# Editing a minibinder against sunflower glutathione S-transferase T3-like

The target was glutathione S-transferase T3-like, from Helianthus annuus.

Target sequence: MTSAKWTKVQEEALAKAWVHCSTNKKKGNQQNRDSFWRKILDHFNATVGGSNRTVHQVRSKWNPILTKINFFNGLYQQADRTRGSECKDLDVMKVALKEFKERFPNGFQHVEAWEVVRKHDKWAQVPLLGEEGEGSA

Starting minibinder: MDEDRLKELFLRYPDLSDEEEEEFFKLTEEFFEEMEKKNGSEVNDILIDQLFIEYLLKFIISYYS

The two are predicted to dock like this:
């Protein structure tokens, strides 16, 4: 019984593993077809000290989280662009969290993973071309 | 796979019962398998993951319009 009890530390570790395997700074990155999620799982297990989780479980866990991270990041970026001159980063965060909670009553539960992902610019620019609404349209 | 059920569970994810979470992961796996079949063996996992994310983001945007 290990699949339902993800901690925020584990989510952060999964985010780090995903970012590491998604970015290709090293030459000789292993690109055979079935290795991407296995490399993520290996990295995750190294960070958390082992687990009984499968490739399917970590992939199915991460992708919905990343979807919500993408949506939240859009709200955060909009709040950041429209902030008053006296607003601090924490105030921007509070606005984005409030906006997210209005759409998802349980709130945004992946802040630690979001911090990991947003530090790596490739996800800060979500490739949703053709979408004009911000969640109100 | 059952797209309406996937979307319903996604809205509440991660706040799902153990049974609902198993159902959600199964539907997600079916989504990945369908996308891999439709797009062929030349498509890597990153693109398949992006299709899932874009699918659900479009749903979120249209749902809250």

All structures and binding effects here were predicted by computation, not measured in a laboratory.

## Glu21Val + Leu57Asn

With Glu21Val + Leu57Asn, predicted affinity fell sharply from that of the starting design, which remained the template. Leu57, in the binder's third helix, had rested against the target's Thr67, Phe71 and Leu128, whereas Asn57 only grazed Thr67. Val21, in the second helix, settled against target Ala4, and the binder shifted position. A polar amide probably suited the largely hydrophobic patch poorly, though either edit could have contributed.

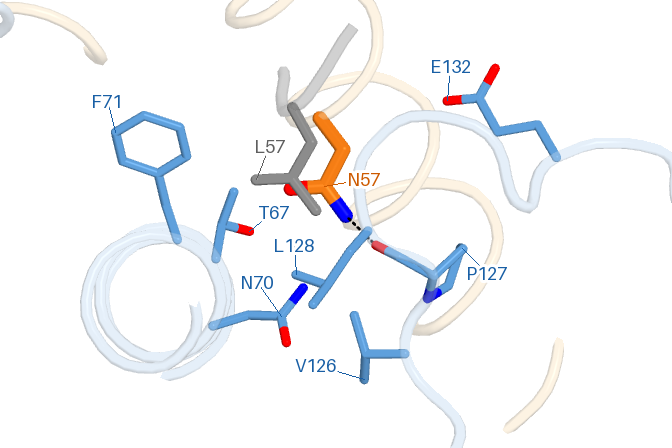
Leu57Asn, with the old side chain in gray, the new one in orange, and target residues including Thr67, Phe71 and Leu128 in blue. Each close-up shows one of several predicted models, with close polar atoms joined by dashes; the description keeps to bonds found in a majority of the models.

## Tyr13Phe + Phe25Glu

Predicted affinity rose with Tyr13Phe + Phe25Glu, and this candidate became the template. In the binder's loop, Phe13 lost tyrosine's hydrogen bonds to target Lys61 but kept its ring against Lys61, Pro64 and Ile65. In the second helix, Glu25 traded packing against target Ser60 and Lys61 for a backbone hydrogen bond to His56, while binder Glu21 gained a salt bridge to Lys61. More acidic surroundings may have suited that lysine, but neither edit could be credited alone.

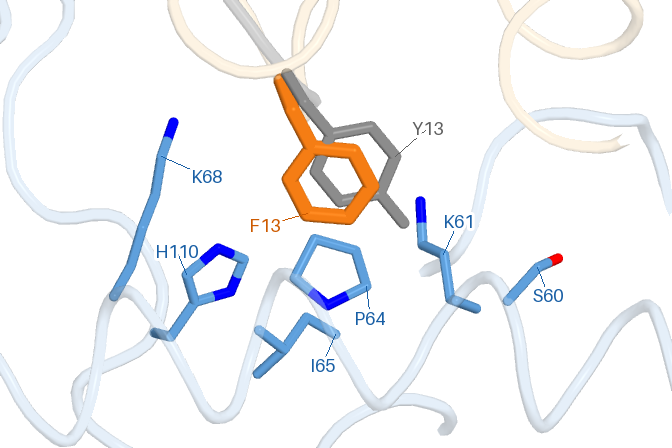
Tyr13Phe beside target Lys61, Pro64, Ile65 and Lys68.

## Asp45Ile + Phe52Leu

Two third-helix edits, Asp45Ile + Phe52Leu, lowered predicted affinity. Asp45 had lain against target Trp37 and formed a salt bridge with Arg59; uncharged Ile45 met Arg33 instead. Binder Asp49 also lost its hydrogen bond to Trp37. Since Leu52 preserved the contact with target Asn63, the missing charge pair seemed the likelier cause.

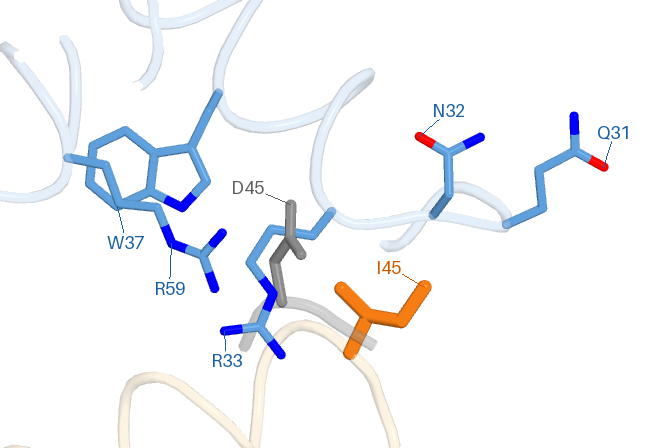
Asp45Ile near target Arg33, Trp37 and Arg59.

## Tyr64Phe

Tyr64Phe raised predicted affinity and was carried into the template. Near the end of the third helix, tyrosine had leaned on target Arg103, while phenylalanine reached both Arg103 and Phe104. Removing the hydroxyl plausibly let the ring sit more comfortably beside an aromatic neighbor. Binder Ile61 also picked up target Leu129, although some contacts elsewhere disappeared.

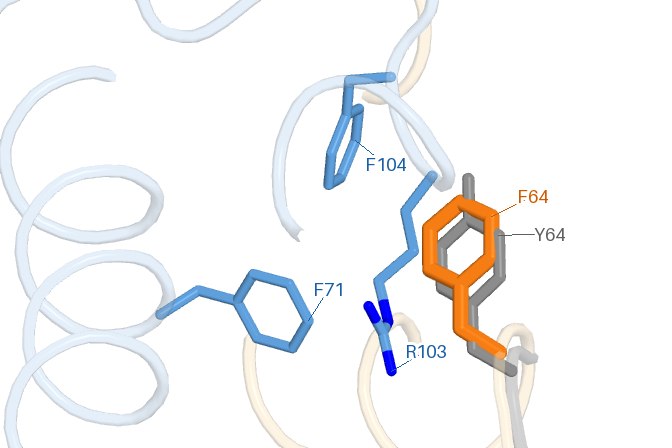
Tyr64Phe with target Phe71, Arg103 and Phe104.

## Phe10Val + Leu11Val

The candidate carrying Phe10Val + Leu11Val showed a large fall in predicted affinity. Both first-helix positions kept their backbone hydrogen bonds to target Lys68, but Val10 lost the ring's packing across Pro64, Thr67 and Lys68. Valine was probably too short to cover that surface, and two adjacent beta-branched residues may also have destabilized the helix.

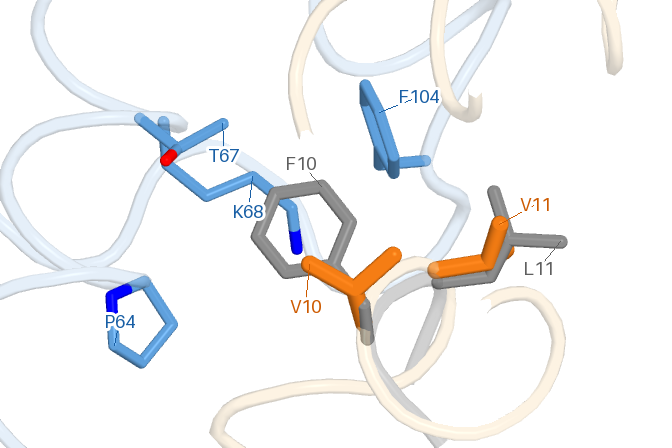
Phe10Val + Leu11Val beside target Pro64, Thr67, Lys68 and Phe104.

## Phe32Leu + Asp49Glu

Predicted affinity fell with Phe32Leu + Asp49Glu. From the third helix, Asp49 had made hydrogen bonds to target Trp37 and Asn63 and a salt bridge to Arg59. Glu49 gave these up, bonding to target Trp18 while still touching Asn63. In the second helix, Leu32 lost target His56. Glutamate preserved the charge, so its extra length may have misplaced the carboxylate.

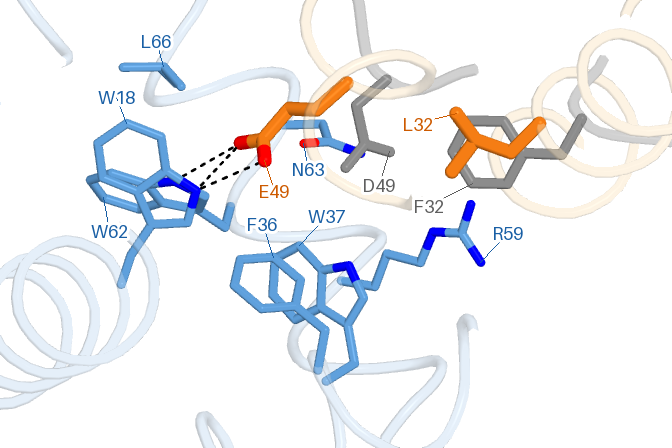
Asp49Glu + Phe32Leu with target Trp18, Trp37, Arg59 and Asn63.

## Leu56Gln

On its own, Leu56Gln sent predicted affinity steeply down. Leu56, in the third helix, had only brushed target Thr67, and glutamine actually made fuller contact there. Binder Asp45 moved its packing from target Arg59 to Phe36. These changes did not explain so large a fall; perhaps leucine supported the binder's own fold.

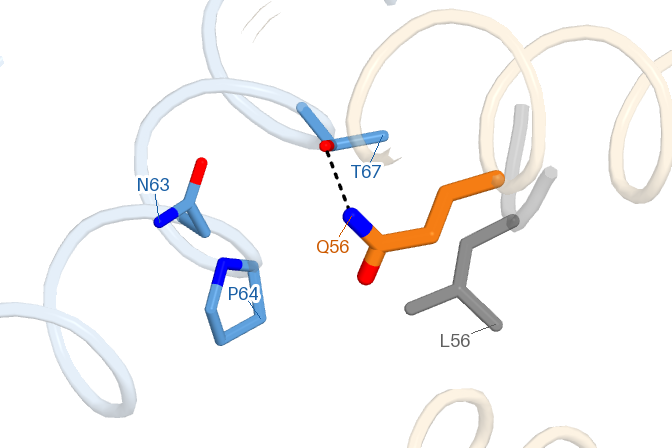
Leu56Gln near target Asn63, Pro64 and Thr67.

## Phe32Leu

Phe32Leu alone left predicted affinity about the same and was not kept. Leucine held on to target Arg59 but lost His56, while binder Glu36 gained a salt bridge to Arg59. The ring thus appeared dispensable, pointing to Asp49Glu as the costly half of the earlier pair.

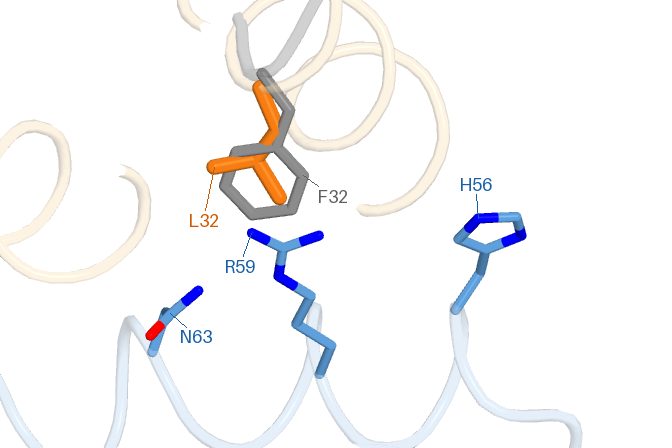
Phe32Leu beside target His56, Arg59 and Asn63.

## Phe24Leu + Phe52Tyr

Predicted affinity held roughly steady with Phe24Leu + Phe52Tyr, so the template stood. In the second helix, Leu24 scarcely reached target Pro64, where phenylalanine had rested. Tyr52 added a contact with that proline and retained target Asn63. One change may have offset the other, or both may have mattered little.

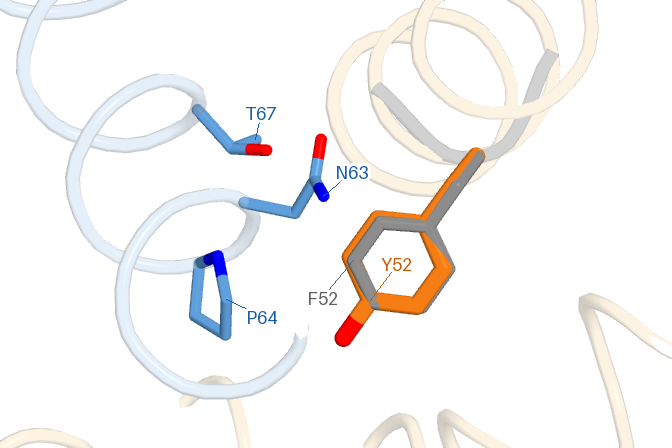
Phe52Tyr with target Asn63, Pro64 and Thr67.

## Phe13Met + Glu25Asp

Combining Phe13Met + Glu25Asp caused a steep fall in predicted affinity. Met13 still touched target Pro64 but lost Lys61 and Ile65, and Asp25 exchanged packing against target Ser60 for a hydrogen bond. Farther away, binder Leu57 lost target Asn70 and Phe71. A flexible methionine was plausibly a poor substitute for a broad, flat ring.

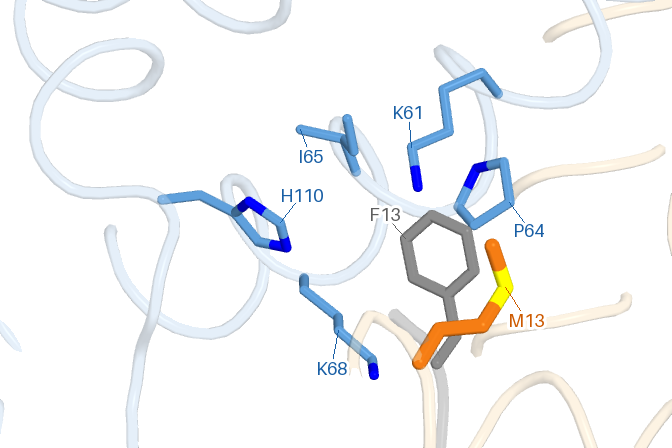
Phe13Met beside target Lys61, Pro64 and Ile65.

## Glu29Asn

Glu29Asn made little difference to predicted affinity and was set aside. This second-helix position stayed against target His56 and gained a hydrogen bond to it, while binder Glu25 lost its backbone bond to the same histidine. A negative charge here seemed unnecessary.

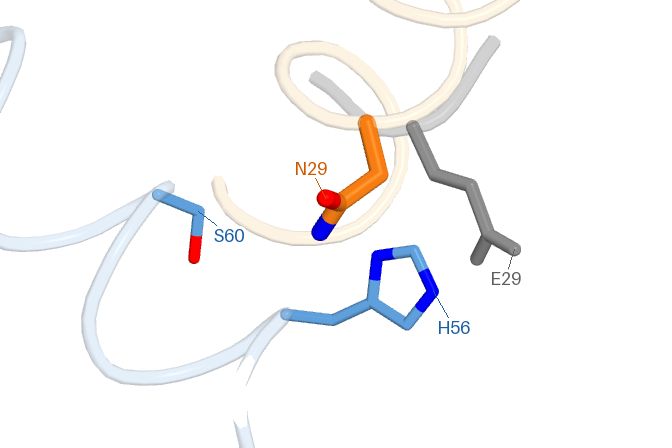
Glu29Asn near target His56 and Ser60.

## Phe24Leu + Phe64Ile

With Phe24Leu + Phe64Ile, predicted affinity fell. Leu24 again made only glancing contact with target Pro64. Ile64 kept target Arg103 but lost Phe104, and binder Ile61 lost target Leu129. Both contacts gained with Tyr64Phe were therefore gone, suggesting that the ring's shape mattered, although Leu24 may have shared the cost.

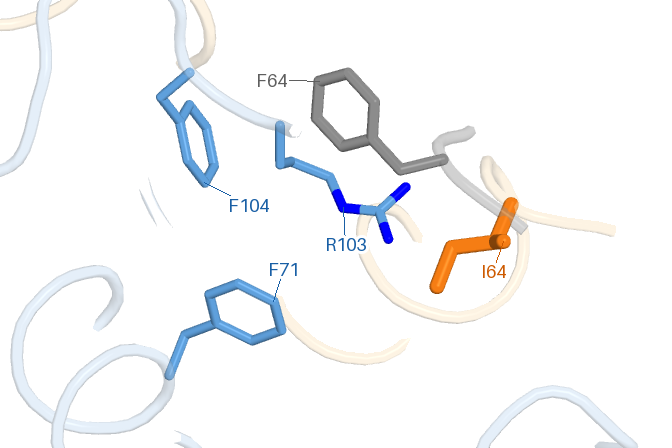
Phe64Ile with target Phe71, Arg103 and Phe104.

## Asp45Ile + Phe64Tyr

The pairing Asp45Ile + Phe64Tyr reduced predicted affinity. Ile45 left target Trp37 and the Arg59 salt bridge for Arg33 and Phe36, while Tyr64 lost target Phe104. Restoring tyrosine undid an earlier gain, so this candidate said little about isoleucine alone.

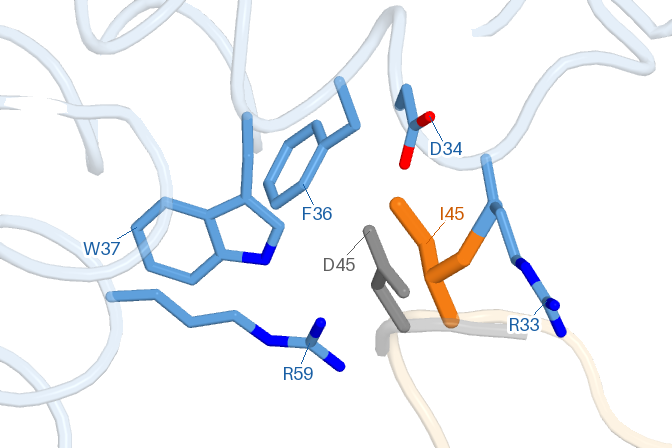
Asp45Ile among target Arg33, Phe36, Trp37 and Arg59.

## Leu11Met + Asp45Asn

Predicted affinity dropped with Leu11Met + Asp45Asn. Met11 kept its backbone bond to target Lys68 and added contact with Phe104. Asn45 made hydrogen bonds with target Asp34 and Arg59 but lost the salt bridge and the packing against Trp37. Asparagine is close to aspartate in size, which suggested that charge mattered here, though the edit was not isolated.

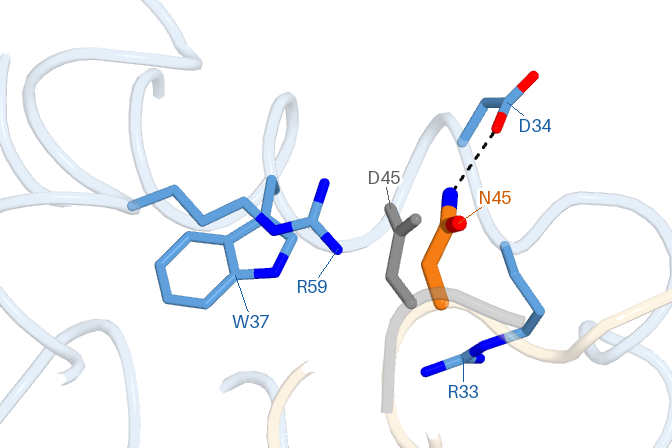
Asp45Asn beside target Arg33, Asp34, Trp37 and Arg59.

## Glu25Asp

Glu25Asp left predicted affinity essentially unchanged, and the template kept glutamate. The shorter side chain no longer rested on target Ser60, but the backbone bond to His56 survived. This tolerance implicated Phe13Met in the earlier steep fall.

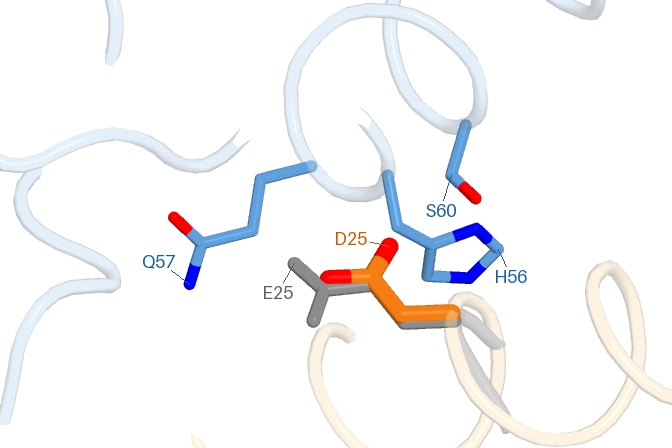
Glu25Asp near target His56, Gln57 and Ser60.

## Glu8Asp + Asp45Ile

For Glu8Asp + Asp45Ile, the fall in predicted affinity was large. Ile45 touched target Arg33 and Arg59, but lost Trp37 and could form no salt bridge. Binder position 8, in the first helix, had no lasting target contact before or after. Aspartate's weaker preference for helices may have added a cost that the contacts did not reveal.

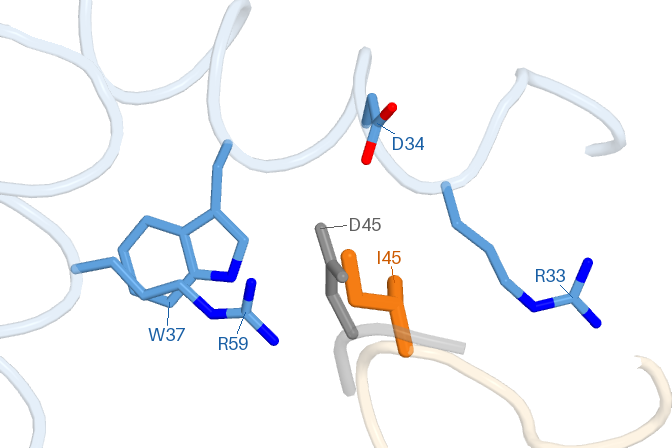
Asp45Ile with target Arg33, Asp34, Trp37 and Arg59.

## Ile60Phe

Ile60Phe, in the third helix, lowered predicted affinity. The ring kept isoleucine's contacts with target Phe71 and Phe104 and added Lys68 and Phe100, but binder Phe64 lost its hold on Phe104. The larger side chain may have crowded its neighbor one helical turn away.

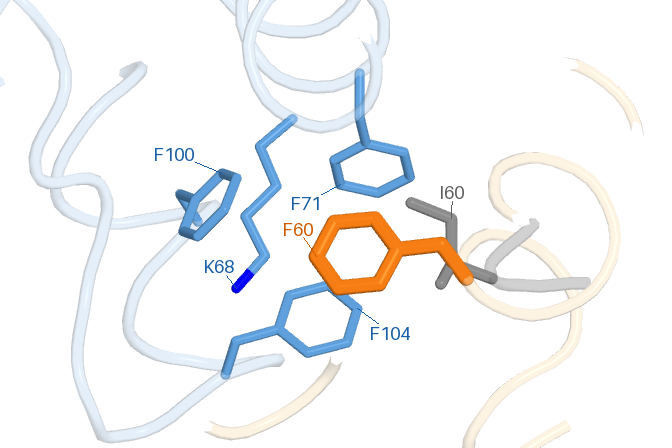
Ile60Phe among target Lys68, Phe71, Phe100 and Phe104.

## Glu25Phe + Phe64Tyr

Restoring two starting residues through Glu25Phe + Phe64Tyr made predicted affinity fall. Phe25 spread beyond target Ser60 onto Gln57 and Lys61. Tyr64 gained a hydrogen bond to the backbone of target Arg103 but lost Phe104. The added contacts apparently did not repay that loss, and the effect of Phe25 itself remained uncertain.

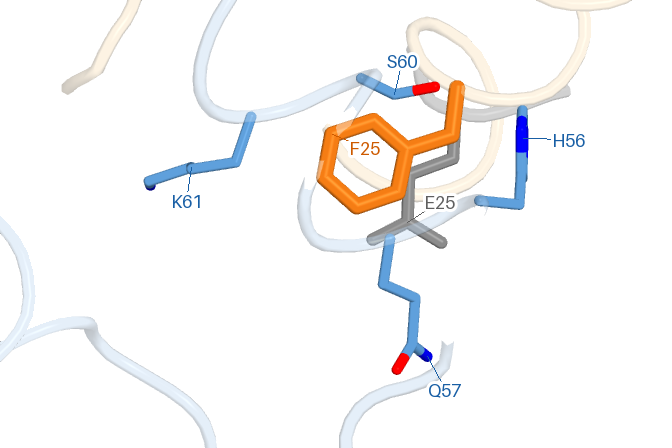
Glu25Phe beside target His56, Gln57, Ser60 and Lys61.

## Tyr13Phe + Phe25Glu + Tyr64Phe

The best design overall carried Tyr13Phe + Phe25Glu + Tyr64Phe, with higher predicted affinity than the start and a confidently modelled interface.

Final sequence: MDEDRLKELFLRFPDLSDEEEEEFEKLTEEFFEEMEKKNGSEVNDILIDQLFIEYLLKFIISYFS

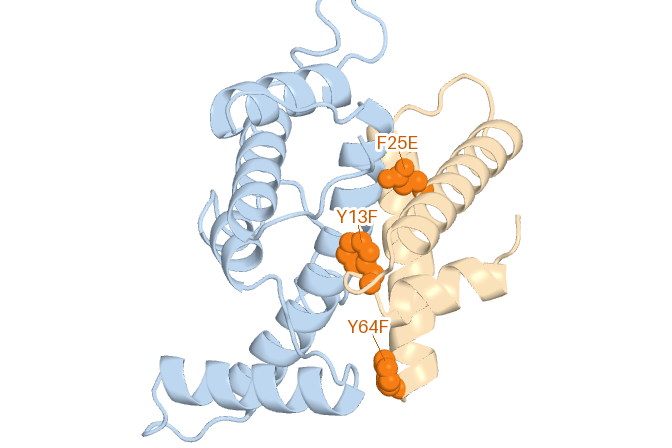
The final complex, with the target in pale blue, the binder in pale orange, and the side chains from Tyr13Phe + Phe25Glu + Tyr64Phe as orange spheres.

## What this target wants from a binder

The predictions favored aromatic rings at binder positions 10 and 13, around target Pro64, and a hydrophobic third-helix face in which Leu57, Ile60, Ile61 and Phe64 covered target Phe71 and Phe104. Single edits supported phenylalanine over tyrosine at 64, isoleucine over phenylalanine at 60, and leucine over glutamine at 56.

Near target Trp37, Arg59 and Asn63, the predictions favored short, charged aspartates at binder positions 45 and 49, though that evidence came from paired edits. The binder's second helix was more forgiving, accepting Asp25, Asn29 or Leu32.

The candidates suggested avoiding a neutral residue at binder position 45, a longer acid at 49, polar amides at 56 or 57, extra bulk at 60, and loss of the rings at 10, 13 or 64.